The target is an antibiotic biosynthesis monooxygenase from Cupriavidus: MLAVVAQIKVKPGAEAEFEKVAAELVAASRQEKGCLEYTLWRTAETGLYAFTEKYRDADAVDAHRKSEHFRSIGKAMGAFMDGPPNVLRLSAI

The starting binder is a 122-residue nanobody: QVQLVESGGGSVQPGESLRLSCQASGRISSLNEMAWYRQAPGKQRELVARIASDGSTEYGDSAWGRFTISRDNTRNTVYLQMTSLNVEDTAVYYCNGEKYIGGNYFNFDEYWGRGTQVTVSS

Structure prediction before any mutation:
């Protein structure tokens, strides 16, 4: 079982638009066979968000990155982001 | 356009080590993600290892604890160090790279090498 924690900084003023598009990505990602959890979190810092994700295995993580919704919805979401995410890739112990 | 060329494949005995190299035609520092995949006969292509530009890594279940991915910007190369090889590691190994478009993590060009054969047999 693998997990991902991605911290995302959003461009000032784009928070509402980011959240709307990100909710679509969450909904689509939860339909993936190998996706066990996919949740968007606000942090205490305005404009700083986190995704927490869990996958059955590494093939499921790769399938998520290669999916149509990752690339299409993610592309739209990325326009509201202030730089790339900070990504932690985690293995269960 | 980035072109990726793998080398270092070959035939080895079980328990031996092998180091694969992937040479890029452009600077690998311009690629945001680099990876090794493999495809064994009759199986689907699977992720072996991935390395981001910040050095963070991800390993597939088959590689965990035995293989190490690294990148060397000076030599313009990504490596896969394989140890404790067994017959199930026999496959064509492919180098993969992703370059973000406009700095967008979700919007990227993808590049594949032609692959290098690794054969593990007694």
């Amino acid at each position: 079982m693998l997990a991902v924690v991605a911290q995302i900084k959003v461009k000032p003023g784009a928070e509402a638009e980011f959240e709307k598009v990100a909710a679509e990505l969450v909904a689509a990602s939860r339909q993936e066979k190998g996706c066990l959890e996919y949740t968007l979190w606000r942090t205490a810092e305005t404009g700083l968000y986190a995704f927490t994700e869990k996958y059955r295995d590494a093939d499921a993580v790769d399938a998520h990155r290669k999916s149509e919704h990752f690339r299409s919805i993610g592309k739209a979401m990325g326009a509201f982001m202030d730089g790339p995410p900070n990504v932690l890739r985690l293995s269960a112990i | 356009q980035v072109q990726l060329v793998e080398s270092g494949g070959g035939s080895v005995q079980p328990g031996e080590s092998l180091r694969l190299s992937c040479q890029a035609s452009g600077r690998i520092s311009s690629l945001n993600e680099m990876a090794w995949y493999r495809q064994a006969p009759g199986k689907q292509r699977e992720l072996v290892a991935r390395i981001a530009s910040d050095g963070s890594t991800e390993y597939g279940d088959s590689a965990w604890g035995r293989f190490t991915i690294s990148r060397d910007n000076t030599r313009n190369t990504v490596y896969l160090q394989m140890t404790s090889l067994n017959v199930e590691d026999t496959a064509v190994y492919y180098c993969n790279g992703e370059k973000y478009i406009g700095g967008n993590y979700f919007n990227f060009d993808e590049y594949w090498g032609r692959g290098t054969q690794v054969t593990v047999s007694s």

The site spans target helices and neighboring strands, with hydrophobic residues such as Phe70 and Met77 alongside charged ones such as Asp62, Arg65 and Lys66. The nanobody engages it mostly through its CDR3 loop. Every structure and binding effect described here is computed, not measured. Numbering runs sequentially along each chain rather than by an antibody scheme, and each variant is compared with the parent sequence, the best design so far.

Predicted binding after Arg50Asp and Phe108Glu is weaker. In the parent, Arg50 in CDR2 forms a salt bridge with target Asp62, while Phe108 in CDR3 rests against target Arg71. The variant has no reliable modelled placement, so charge repulsion and the missing ring are only possible explanations. Neither change is kept.

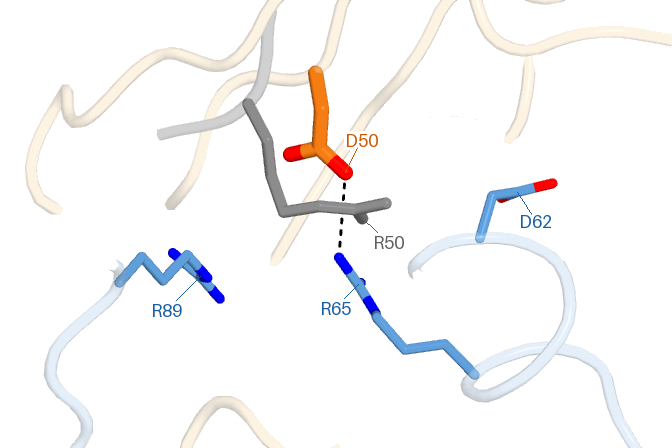
Arg50Asp, with the old side chain in gray, the new one in orange, and target Asp62, Arg65 and Arg89 in blue. These views use one predicted model apiece and draw its polar contacts as dashes; the description keeps to bonds found in a majority of the models.

Scoring Gly102Asn suggests much better predicted binding. This CDR3 glycine has no stable contact, and the asparagine only grazes target Pro84. Elsewhere, framework Leu47 settles against target Ala58 and Asp62, while binder Ser56 and Asn104 lose hydrogen bonds. The pose seems to shift, though the contacts don't explain so large a gain. This variant becomes the parent sequence.

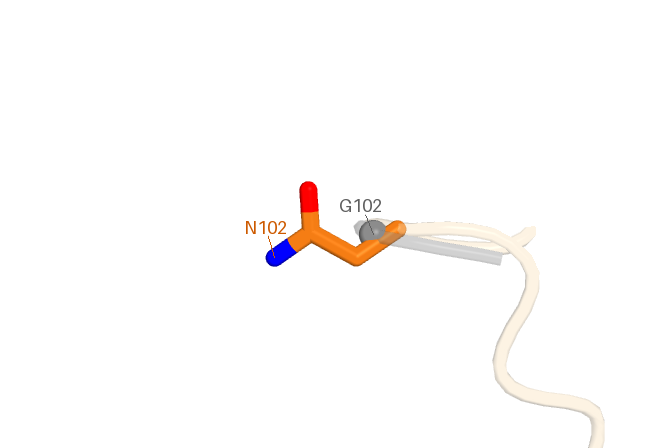
Gly102Asn, with the old binder laid onto the new pose and no target residue near enough to draw.

Here is the prediction for Tyr100Arg and Phe106Met, both in CDR3: binding is sharply down. The parent's Phe106 fills a hydrophobic pocket that includes target Ala6, Ile8, Phe51, Phe70 and Met77, and its Tyr100 brushes target Arg65 and Arg89. No dependable pose emerges. Methionine may fill the pocket poorly, or the added positive charge may be repelled. The parent stands.

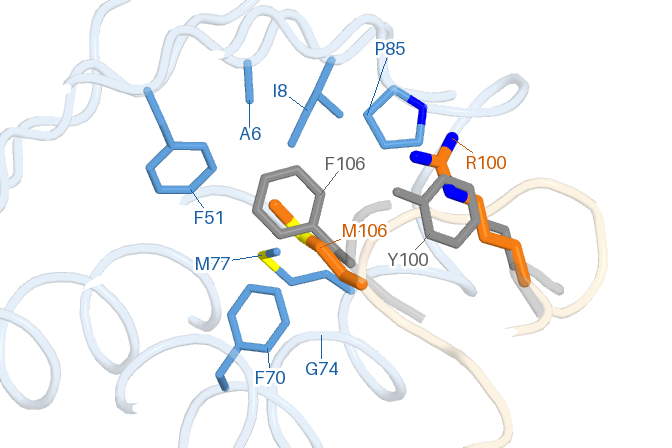
Phe106Met and Tyr100Arg, with target residues including Phe51, Phe70 and Met77.

Placed in the parent sequence, Thr57Ala and Phe106Tyr shift predicted binding favorably. Binder position 57, in CDR2, makes no lasting contact either way. Tyr106 stays in the pocket and adds a hydrogen bond to target Glu53, while its neighbor Tyr105 reaches target Val4. The new hydroxyl is a plausible contributor, but the changes arrive together, and both carry forward.

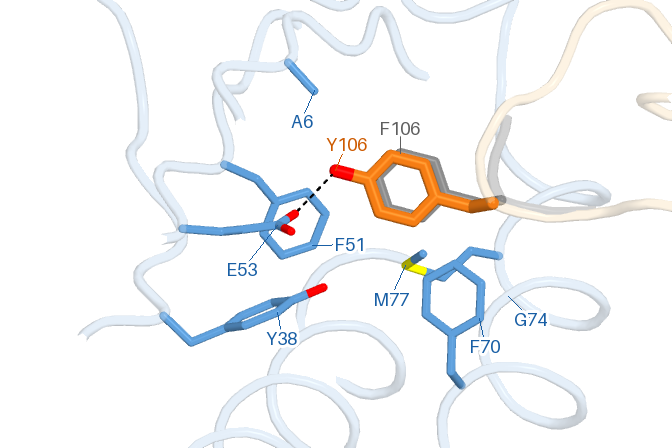
Phe106Tyr among target residues including Tyr38, Phe51, Glu53 and Phe70.

Swapping in Tyr105Leu and Asn107Lys is expected to leave a much weaker binder. In the parent's CDR3, Tyr105 lies against target Val4, Arg65, Val87 and Arg89, and Asn107 against target Lys75. The variant cannot be placed with confidence. Leucine may cover too little of that surface, and the new lysine could face a like charge. Both are dropped.

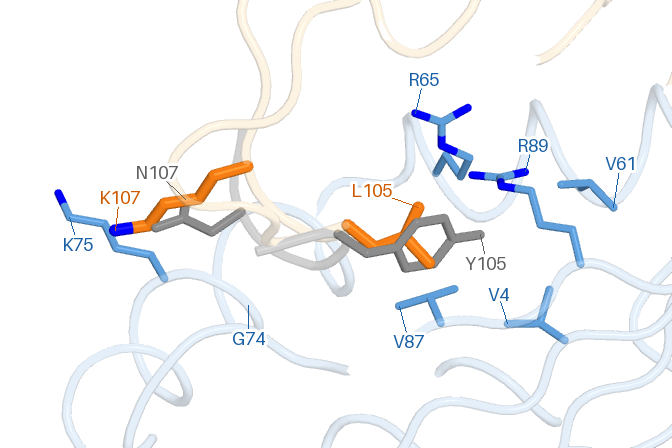
Tyr105Leu and Asn107Lys, with target residues including Val4, Arg65, Lys75 and Val87.

Modelled binding after Gly103Ser and Tyr106Glu is far weaker. Ser103 in CDR3 meets target Pro84 more fully than glycine does, but Glu106 keeps only target Phe70 from the tyrosine's packing partners. It also puts a negative charge beside target Glu53, probably a costly arrangement in a largely nonpolar pocket. The parent is unchanged.

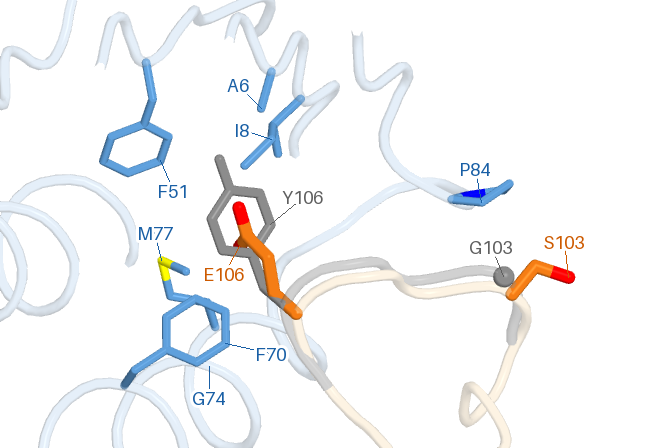
Tyr106Glu and Gly103Ser, with target residues including Phe51, Phe70 and Pro84.

Scoring Glu98Arg and Phe108Pro points to much poorer predicted binding. The parent's Glu98, in CDR3, forms salt bridges with target Arg65 and Lys66, and its Phe108 offers target Arg71 both packing and a backbone hydrogen bond. Reversing a charge and removing a backbone NH could each hurt, though there is no trustworthy pose to check. Neither change survives.

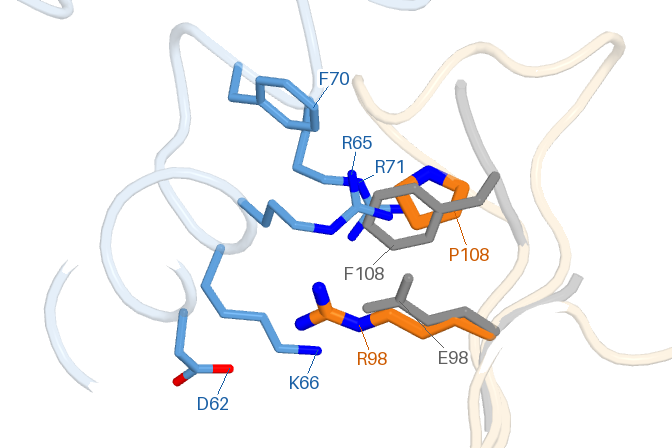
Phe108Pro and Glu98Arg laid onto the earlier design's pose, near target Arg65, Lys66, Phe70 and Arg71.

The call for Tyr106Leu and Asn107Asp is that computed binding is far down. Asp107 gains a salt bridge with target Lys75. Leu106, however, loses target Ala6, Phe51 and Pro85 and the bond to Glu53, while still touching the helical wall. The new charge pair apparently cannot offset a less filled pocket, and the parent stays.

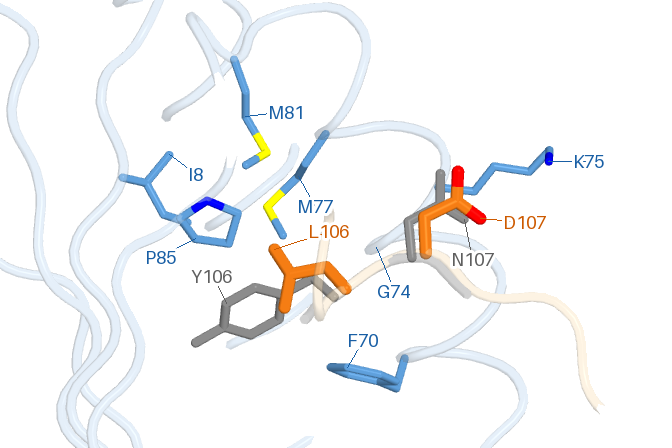
Tyr106Leu and Asn107Asp, with target residues including Phe70, Lys75 and Met77.

Put into the parent sequence, Glu98Arg and Gly103Asp shift predicted binding very unfavorably. Arg98 finds a salt bridge with target Asp62, but gives up those to target Arg65 and Lys66 and now sits near Arg65's like charge. Asp103 leans on target Pro84, which glycine only skims. The charge trade looks like a poor one, though it isn't tested alone. Both changes are discarded.

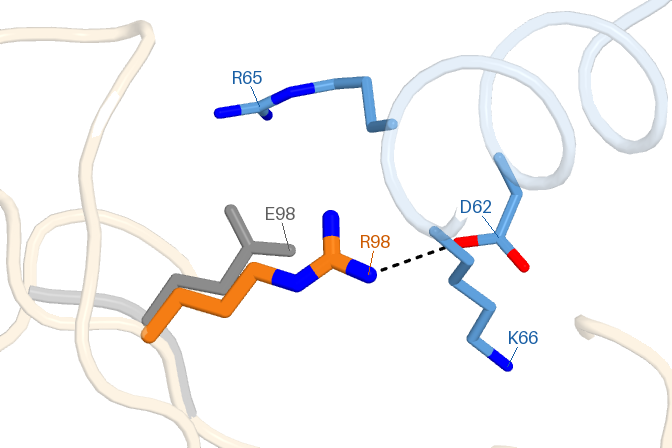
Glu98Arg beside target Asp62, Arg65 and Lys66.

Swapping Asn104Asp and Asn107Met into CDR3 is predicted to give a weaker binder. Asp104 keeps target Pro85 but loses Met81, and Met107 touches target Lys75 as the asparagine does. Binder Tyr106 also loses its hydrogen bond to target Glu53, so part of the cost may be indirect. The parent remains.

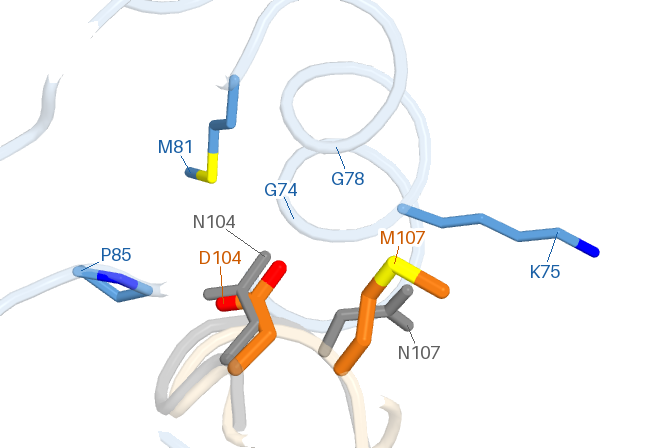
Asn104Asp and Asn107Met, with target residues including Lys75, Met81 and Pro85.

Computed binding after Arg50Met and Tyr100Phe is about the same. Met50 gives up the salt bridge to target Asp62, but also removes a positive charge near target Lys66, and the effects may cancel. Binder position 100 makes only glancing contact with either ring. With no clear gain, the parent sequence is retained.

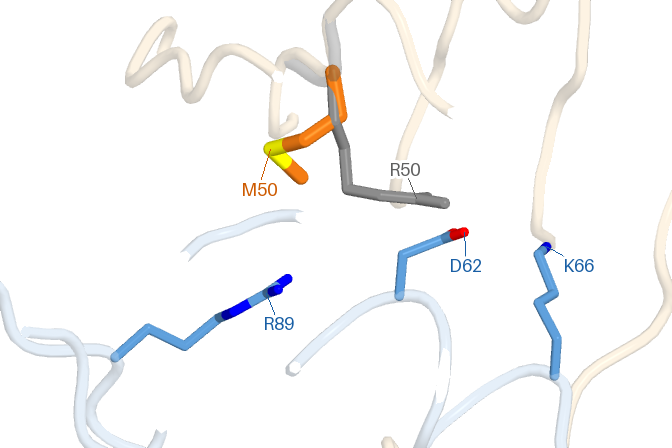
Arg50Met with target Asp62, Lys66 and Arg89.

Scoring Asn107Gly and Phe108His suggests poorer modelled binding. Gly107 scarcely reaches target Lys75, where the asparagine packs. His108 holds on to target Phe70 but loses Arg65 and Arg71, backbone hydrogen bond included. Smaller side chains may cover this helical surface less well, and neither is kept.

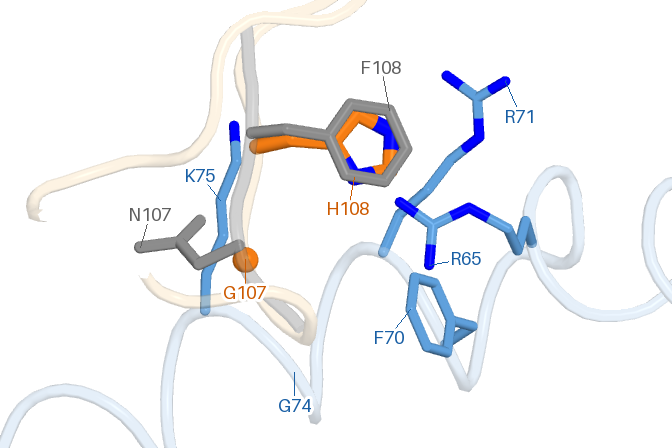
Phe108His and Asn107Gly, with target Arg65, Phe70, Arg71, Gly74 and Lys75.

Here is the prediction for Leu31Ile and Phe108Tyr: binding is up. Position 31, in CDR1, has no steady partner before or after. Tyr108 preserves the phenylalanine's contacts and adds a hydrogen bond to the backbone of target Arg65, while binder Asn96 gains one to target Lys66. These bonds may explain the gain, although Ile31 could act indirectly. Both changes join the parent sequence.

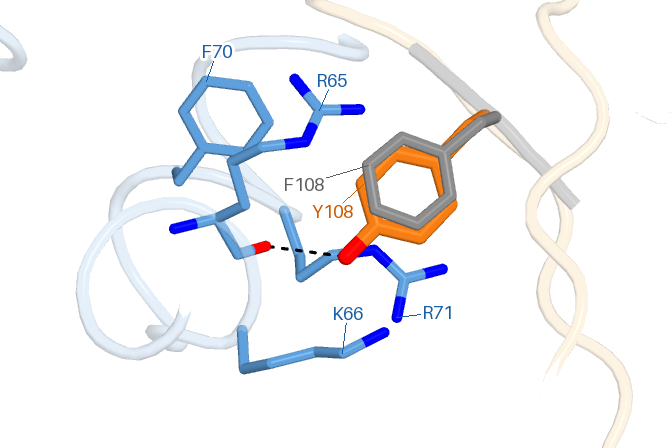
Phe108Tyr with target Arg65, Lys66, Phe70 and Arg71.

Glu58Leu and Tyr106Phe, placed in the parent sequence, shift computed binding unfavorably. Leu58 in CDR2 packs against target Leu2, Ala58, Val61 and Arg89, a patch the glutamate hardly touches. But Phe106 loses target Ala6, Phe51, Pro85 and the bond to Glu53, and binder Asn96 and Glu98 lose their bonds to target Lys66. This fits a useful role for the hydroxyl without isolating it. The parent holds.

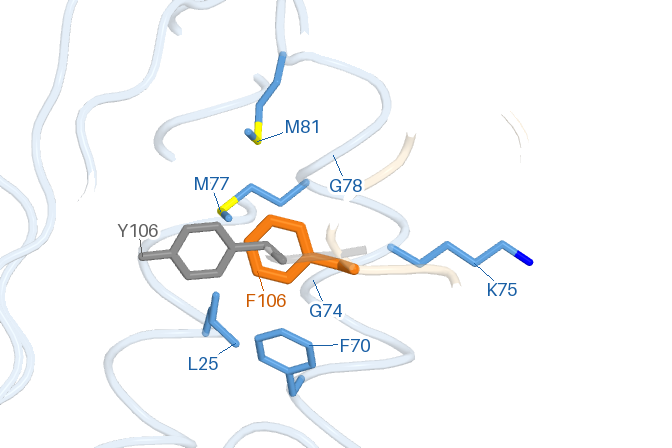
Tyr106Phe among target residues including Phe70, Gly74, Met77 and Met81.

Swapping in Tyr108Leu alone is expected to leave a weaker binder. Leucine still touches target Arg71, but loses target Arg65 and Phe70, and its backbone bonds to target Lys75 instead. New salt bridges from binder Glu98 and Asp109 evidently don't compensate. The ring and its hydroxyl seem better suited here, so tyrosine stays.

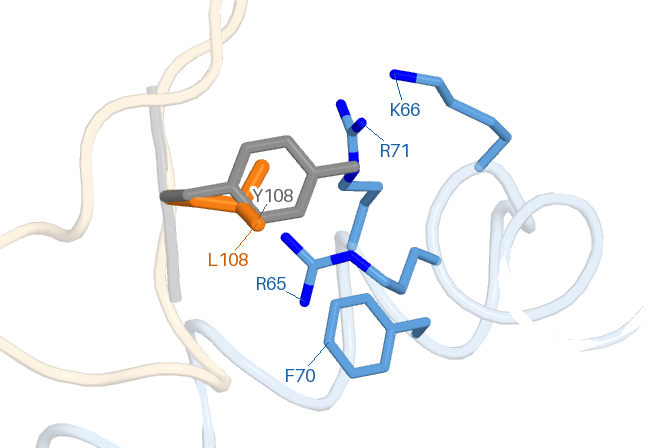
Tyr108Leu with target Arg65, Lys66, Phe70 and Arg71.

Predicted binding after Asn96Ser and Tyr106Ile is much weaker. The shorter Ser96, in CDR3, loses the hydrogen bond to target Lys66. Ile106 touches target Phe70, Gly74 and Met77 but misses Ala6, Phe51 and Glu53, probably falling short in the pocket as leucine does. Neither change is adopted.

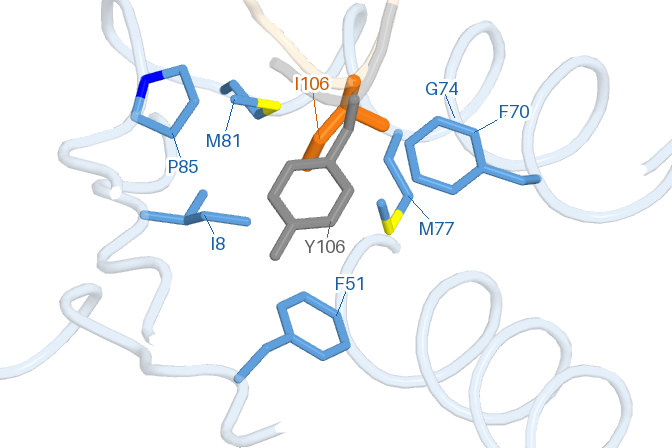
Tyr106Ile among target residues including Phe51, Phe70, Gly74 and Met77.

The best design carries Leu31Ile, Thr57Ala, Gly102Asn, Phe106Tyr and Phe108Tyr. Its modelled interface is confident, and it is predicted to bind far better than the start.

Its sequence is: QVQLVESGGGSVQPGESLRLSCQASGRISSINEMAWYRQAPGKQRELVARIASDGSAEYGDSAWGRFTISRDNTRNTVYLQMTSLNVEDTAVYYCNGEKYINGNYYNYDEYWGRGTQVTVSS

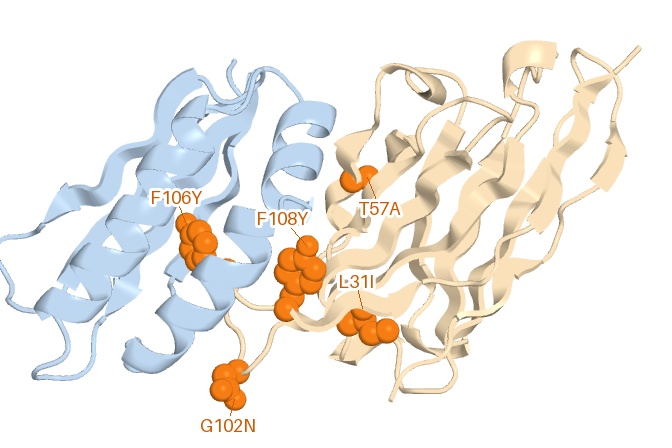
The whole final complex, with the target in pale blue, the binder in pale orange and side chains that differ from the start as orange spheres.

For this target, the predictions favor a CDR3 that presents large aromatic side chains at 105, 106 and 108. Tyr105 spreads across target Val4, Val87 and nearby arginines. Tyr106 fills the hydrophobic pocket and bonds to target Glu53, and Tyr108 covers target Phe70 and Arg71 while bonding to the backbone of Arg65. Asparagine is strongly favored over glycine at binder position 102, the only gain traced to a single change, despite making little contact itself.

Around that core, the favored design meets target Arg65 and Lys66 with an acidic Glu98 and a hydrogen-bonding Asn96, and keeps asparagines at 104 and 107. Binder positions 50 and 100 look more forgiving, accepting methionine and phenylalanine together. Most changes come in pairs, so individual blame is uncertain, but the predictions argue against a positive charge at 98, an acid or a nonaromatic side chain at 106, and anything smaller than a six-membered aromatic ring at 105 or 108, even when a new salt bridge comes in exchange.